Q: What are the target and the starting design?

A: The target is a bacterial HicA family toxin from a type II toxin-antitoxin system: MKLPRDLSGTEVARRLARHYGYRVTRTRGSHMTVTLTARGEDHQVTVPRHRDVRIGTLNAIIADVAAFLGLPKQAVCDTLFG

The starting binder is this nanobody: QVQLQESGGGLVQPGGSLRLSCAASGSISKIYGMGWYRQAPGKQREQVATIFKFGLLIYADSVKGRFTISRDNAKNTVYLQMNSLKPEDTAVYYCNAHFQLRNGEYGSSWGQGTQVTVSS

A model of the two together, with the target as the first chain:
Amino acid sequence: MKLPRDLSGTEVARRLARHYGYRVTRTRGSHMTVTLTARGEDHQVTVPRHRDVRIGTLNAIIADVAAFLGLPKQAVCDTLFG
Amino acid sequence: QVQLQESGGGLVQPGGSLRLSCAASGSISKIYGMGWYRQAPGKQREQVATIFKFGLLIYADSVKGRFTISRDNAKNTVYLQMNSLKPEDTAVYYCNAHFQLRNGEYGSSWGQGTQVTVSS
Repeated sequence: MKLPRDLSGTEVARRLARHYGYRVTRTRGSHMTVTLTARGEDHQVTVPRHRDVRIGTLNAIIADVAAFLGLPKQAVCDTLFG
Repeated sequence: QVQLQESGGGLVQPGGSLRLSCAASGSISKIYGMGWYRQAPGKQREQVATIFKFGLLIYADSVKGRFTISRDNAKNTVYLQMNSLKPEDTAVYYCNAHFQLRNGEYGSSWGQGTQVTVSS
């Protein structure tokens, strides 16, 4: 799975909002929380606000979203960055 | 390989309706999600509506209340009912699907697009 470099946290959050309906529900310091309500649950993901989200952090965000949505990580990656 | 076939586009007056269809065919074991994106000239492609296998529906804010996505799992087909169409809805509409292939591997595909034009 090939992940983009040089994405800001704001852009990651925007793509999560655009493609899956996550919305920023809290911003504090260097991090924001994006939340999706689905299947009767709220799912919260912490996204760093940094200009360049590290690849390891991006991978963890993707895995967390994929697990909640019941999708392969590859499907989430393709949707967000393909 | 997997092919997506769109149909149902066309020319319609403001306030009118169209129904798009997209059928997936090929070596598919299951569909994780299917949906519609659109691209107007000079603009980036944007999500319109997506339906996931567990039932989550995502709509762009600009189409909520006017468009309805649905699926027929037996036919691997997704539909987009577009009501109260506006000139701003004019675009090429593309079907997209994410699926598991029969060999167990993940795949994704895009259709060729269907033109929707809303004009008097």

Residues are numbered sequentially along each chain, not by an antibody scheme. Every structure and binding outcome here is a model's prediction, not a measurement.

Q: How does the nanobody sit?

A: Its CDR2 residues F52, F54, L56 and I58 cover target Y20, A38, R39, L69 and L71, while Y32 in CDR1 rests on target P72. In CDR3, H98 and Y106 hydrogen-bond to T79 and D78 on a target helix. Framework residues Y37, R45 and Q47 meet target R18 and H19, and D61 forms a salt bridge with target R23.

Q: The first round pairs F54V with Y106H. F54 lies against target R39 and L69, and Y106 lies along target Q74, A75 and D78, bonding to D78. What happens?

A: Predicted binding is weaker, so the starting design remains the incumbent. V54 only grazes the target, and H106 moves to target P72. Both smaller side chains give up contacts, so either could be responsible.

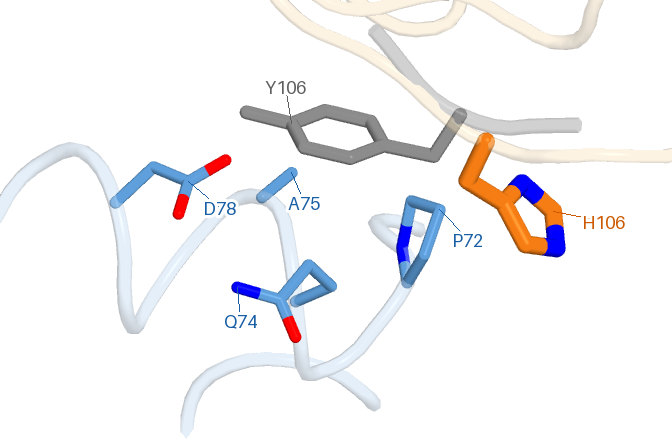
Y106H is shown near target P72, Q74, A75 and D78, with the old side chain gray, the new one orange and target residues blue. Only one of the repeated predictions is pictured each time, with dashes for its possible hydrogen bonds; only those that persist from model to model count as bonds in the text.

Q: What about L56I, where the leucine touches target A38?

A: It ranks far better and becomes the incumbent. I56 keeps A38 and also reaches target R39, F68 and L69. Isoleucine branches closer to the backbone, which probably fits this largely hydrophobic patch more snugly.

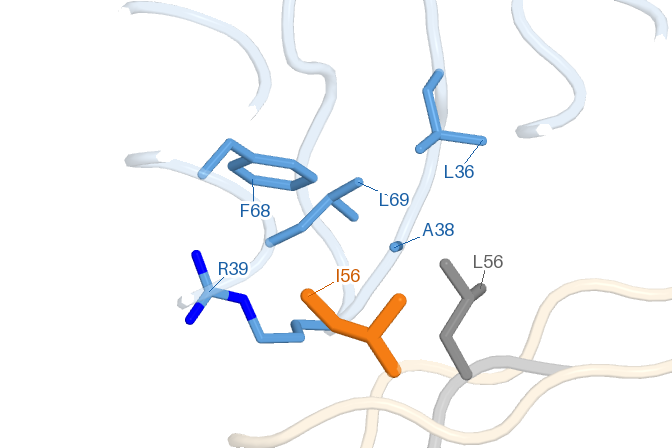
L56I is shown with target L36, A38, R39, F68 and L69.

Q: H98 touches target A75 and hydrogen-bonds to T79. How does H98E fare?

A: Predicted binding is far weaker, and the model cannot place the nanobody reliably. Losing the ring and bringing a negative charge near target D78 are plausible causes.

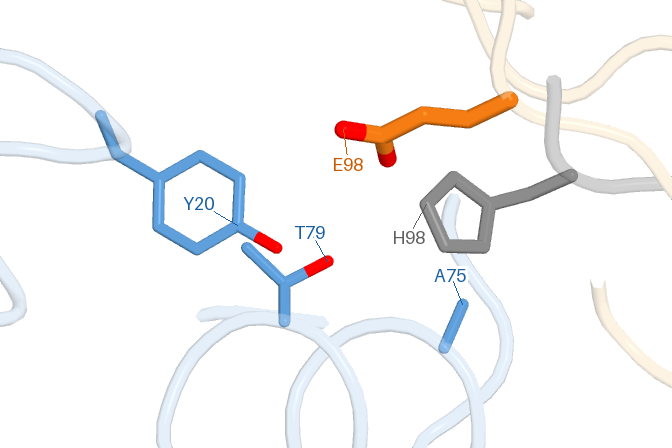
H98E is shown with target Y20, A75 and T79.

Q: Next come I31M, G33A and F54R. I31 has no lasting contact, G33 brushes target L71, and F54 now rests on target R39 and G70. What is the result?

A: The design is predicted to bind more tightly, and all three mutations carry forward. M31 and A33 leave their contacts much as before. R54 hydrogen-bonds with target R39 through backbone atoms, bonds to the backbone of target F68, and lies against L69 and G70. These bonds may explain the gain, though no mutation is isolated.

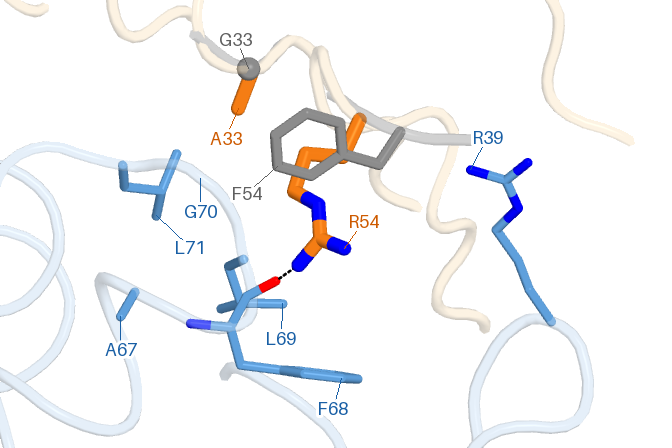
F54R and G33A are shown with target R39, F68, L69, G70 and L71.

Q: And F52W with Y106D? F52 sits against target Y20, L69 and L71, and Y106 holds the helix at target D78.

A: The pair ranks far worse, with no dependable binding arrangement. Tryptophan may crowd the hydrophobic patch, and aspartate may repel D78, but this round cannot separate them.

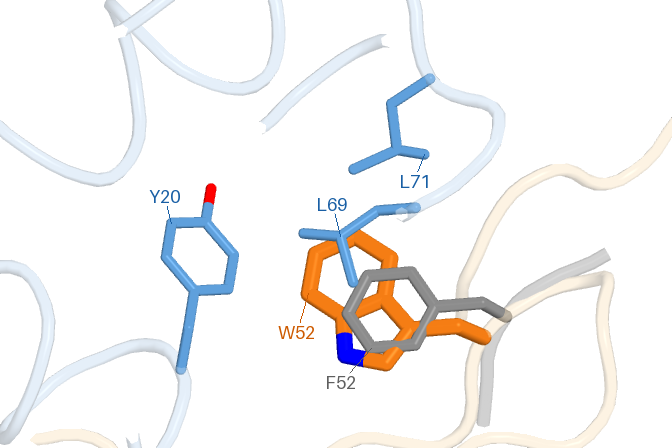
F52W is shown with target Y20, L69 and L71.

Q: K30 makes no consistent contact, and S108 just reaches target D78. What do K30S and S108I do?

A: They make predicted binding far weaker. Neither new residue engages the target, although binder Q44 gains contact with target R18 and binder R54 forms a salt bridge with target E41. The contacts do not explain so large a drop.

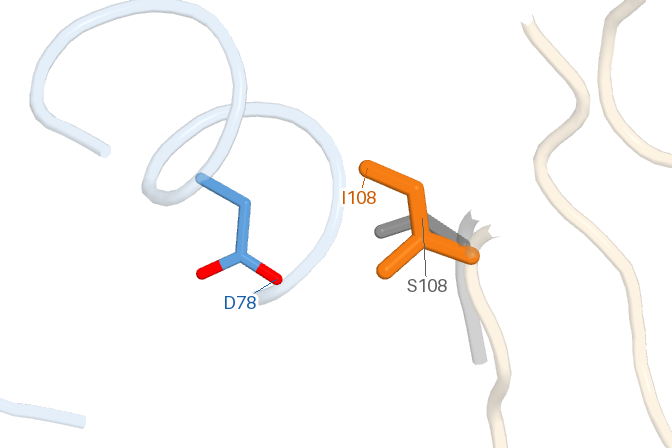
S108I is shown with target D78.

Q: How about A33L and S108A, whose current residues skim target L71 and D78, respectively?

A: This design ranks worse. L33 presses on L71, A108 loses touch with the target, and binder Y106 picks up target P72. Binder H98 loses its bond to target T79, suggesting that CDR3 shifts at a cost the added contacts cannot repay.

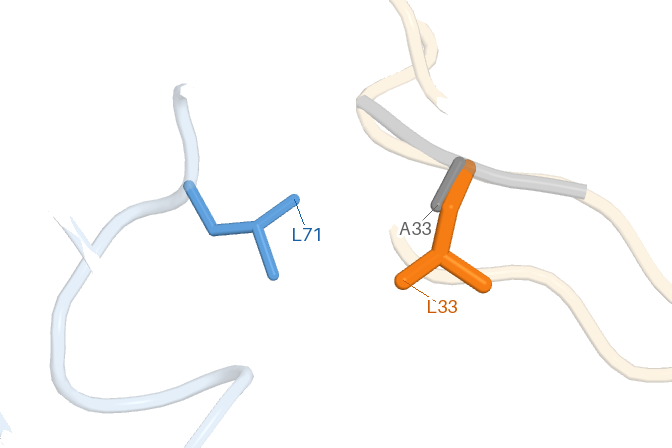
A33L is shown with target L71.

Q: I58 leans on target Y20. What follows from I58T?

A: The nanobody is predicted to bind more weakly. T58 touches target L36 instead, and binder Y106 loses its packing against target D78. A smaller, polar side chain probably covers Y20's ring less well.

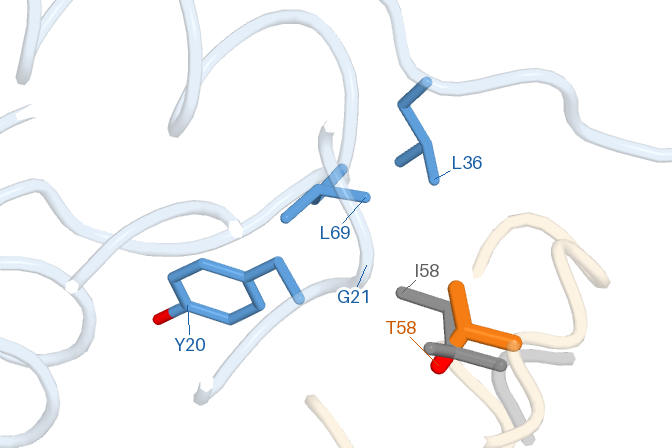
I58T is shown with target Y20, G21, L36 and L69.

Q: What does I56R do, given that I56 contacts target A38, R39, F68 and L69?

A: It ranks far worse. R56 retains only A38, binder R54 leaves target L69, and the salt bridge from binder D61 to target R23 disappears. A long, charged side chain seems ill suited to a hydrophobic patch bordered by another arginine.

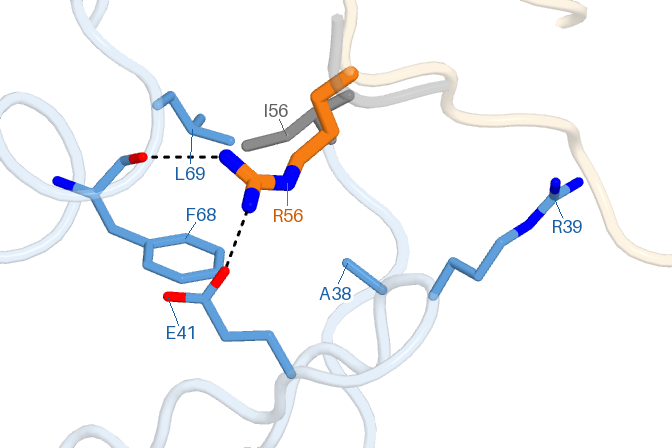
I56R is shown with target A38, R39, E41, F68 and L69.

Q: Y106F removes the hydroxyl from the tyrosine that lines target Q74, A75 and D78 and bonds to D78. How does it rank?

A: Far worse. F106 abandons those helix contacts for target P72. With nothing else mutated, this suggests that the hydroxyl's bond to D78 holds the ring in place.

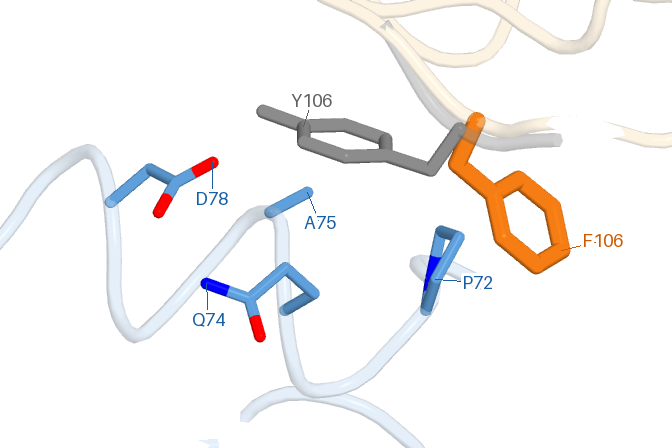
Y106F is shown with target P72, Q74, A75 and D78.

Q: What about F52W alone, replacing the ring that meets target Y20, L69 and L71?

A: Predicted binding is much weaker. W52 keeps Y20 and L71 but trades L69 for target T79. Binder I56 loses target F68, and binder H98 loses target A75. The larger ring probably pushes its neighbours out of position.

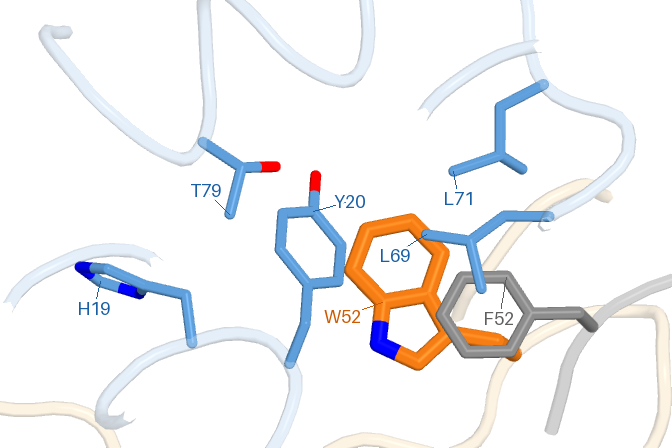
F52W is shown with target H19, Y20, L69, L71 and T79.

Q: Now A33G and G55N, where A33 lightly touches target L71 and G55 lightly touches target R39. What changes?

A: Predicted binding is about the same, and the incumbent stays. G33 has no lasting contact, and N55 still only brushes R39. Binder R54 loses packing against target L69 and G70, and binder I56 against target F68, so not every lost contact shows in the ranking.

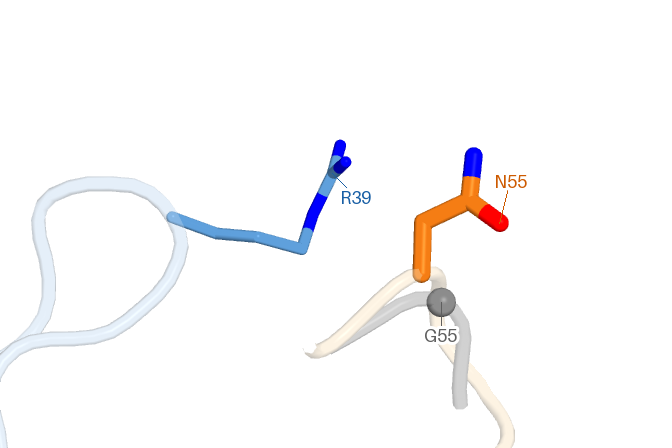
G55N is shown with target R39.

Q: Y32 rests on target P72, and S108 is at the edge of target D78. How do Y32V and S108H fare?

A: They rank far worse. V32 touches target L71 instead, while H108 only grazes D78. Binder Y106 gains P72, but binder R54 and I56 lose target L69 and A38, respectively. Removing the ring from the proline may unsettle the fit, though S108H could contribute.

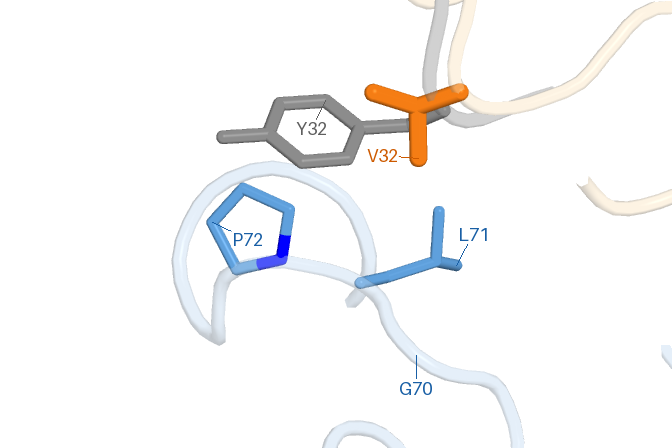
Y32V is shown with target G70, L71 and P72.

Q: And Y32K alone, at that same contact with target P72?

A: This design is predicted to bind far more weakly. K32 leaves P72 and hydrogen-bonds to the backbone of target G70. Binder Y37 loses target H19, though binder Q47 gains a bond to its backbone, and binder R54 loses its bond to target F68. Both replacements of Y32 suggest that an aromatic face against the proline helps seat the nanobody.

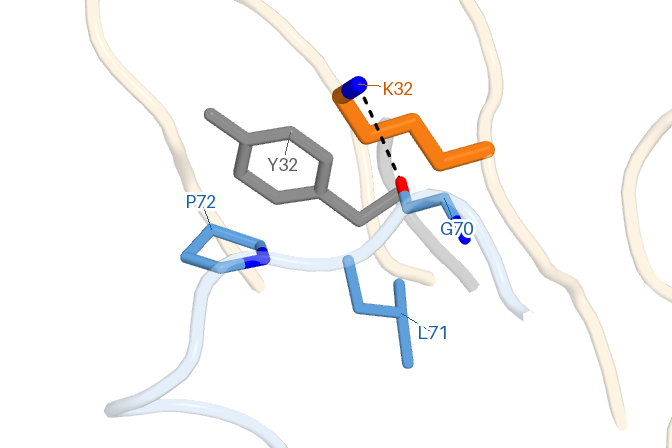
Y32K is shown with target G70, L71 and P72.

Q: G55W, I56A and Y106M come together. G55 skims target R39, I56 fills the patch around target F68, and Y106 bonds to target D78. What is predicted?

A: Binding is predicted to be far weaker, and the model finds no convincing placement. Shrinking I56 and removing Y106's hydroxyl-bearing ring are both likely costs, while the bulky tryptophan's share is unknown.

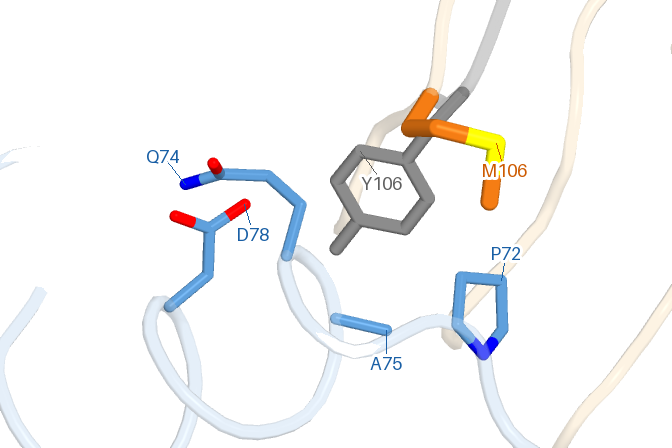
Y106M is shown with target P72, Q74, A75 and D78.

Q: What of R54N with L57I? R54 bonds with target R39 and F68 and lies against L69 and G70, while L57 has no regular contact.

A: The pair ranks better and becomes the incumbent. N54 keeps the bonds with R39 and F68 and adds one to L69's backbone, giving up the packing. I57 stays off the target, and binder S108 gains a hydrogen bond to target D78. A compact amide plausibly suits the exposed backbone at this helix end, but L57I may also matter.

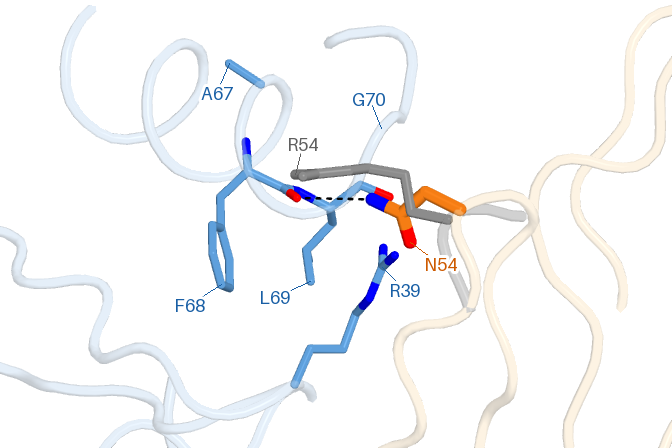
R54N is shown with target R39, A67, F68, L69 and G70.

Q: How do G55L and Y106D fare, with G55 just reaching target R39 and Y106 lying along target Q74, A75 and D78?

A: Predicted binding is weaker. L55 makes no lasting contact, D106 moves to target P72, and binder S108 loses its bond to target D78. Charge repulsion may contribute, but histidine and phenylalanine at 106 also leave the helix, so losing the tyrosine is the likelier common cause.

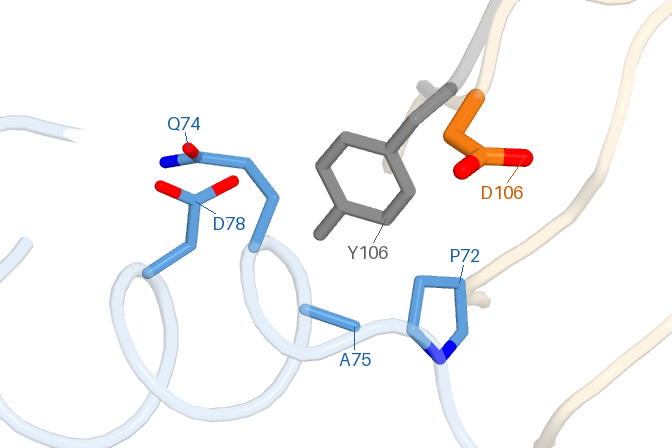
Y106D is shown with target P72, Q74, A75 and D78.

Q: Which design is best overall?

A: The one carrying I31M, G33A, F54N, L56I and L57I ranks far better than the start, and its interface is predicted with confidence: QVQLQESGGGLVQPGGSLRLSCAASGSISKMYAMGWYRQAPGKQREQVATIFKNGIIIYADSVKGRFTISRDNAKNTVYLQMNSLKPEDTAVYYCNAHFQLRNGEYGSSWGQGTQVTVSS

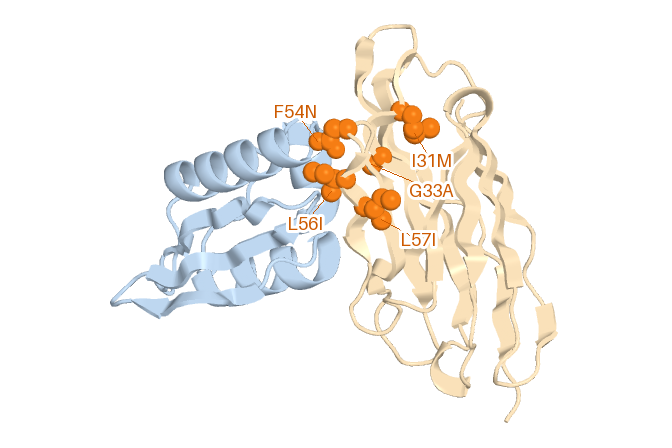
The whole final complex is shown with the target pale blue, the binder pale orange and side chains that differ from the start as orange spheres.

Q: What does this target want from a binder?

A: The predictions favor closely fitted hydrophobic side chains in CDR2: F52 against target Y20, L69 and L71, I56 against A38, R39, F68 and L69, and I58 against Y20. Beside them, position 54 appears to suit a hydrogen-bond donor, such as asparagine, facing the backbone of target F68 and L69.

They also favor binder Y32 on target P72, H98 bonding to target T79, and Y106 bonding to target D78, possibly helped by S108. The framework contacts with target R18, H19 and R23 persist in the best design, though no mutation tests them directly.

The predictions argue against extra bulk at binder position 52, arginine at 56, threonine at 58, glutamate at 98, and loss of the tyrosine at 32 or 106.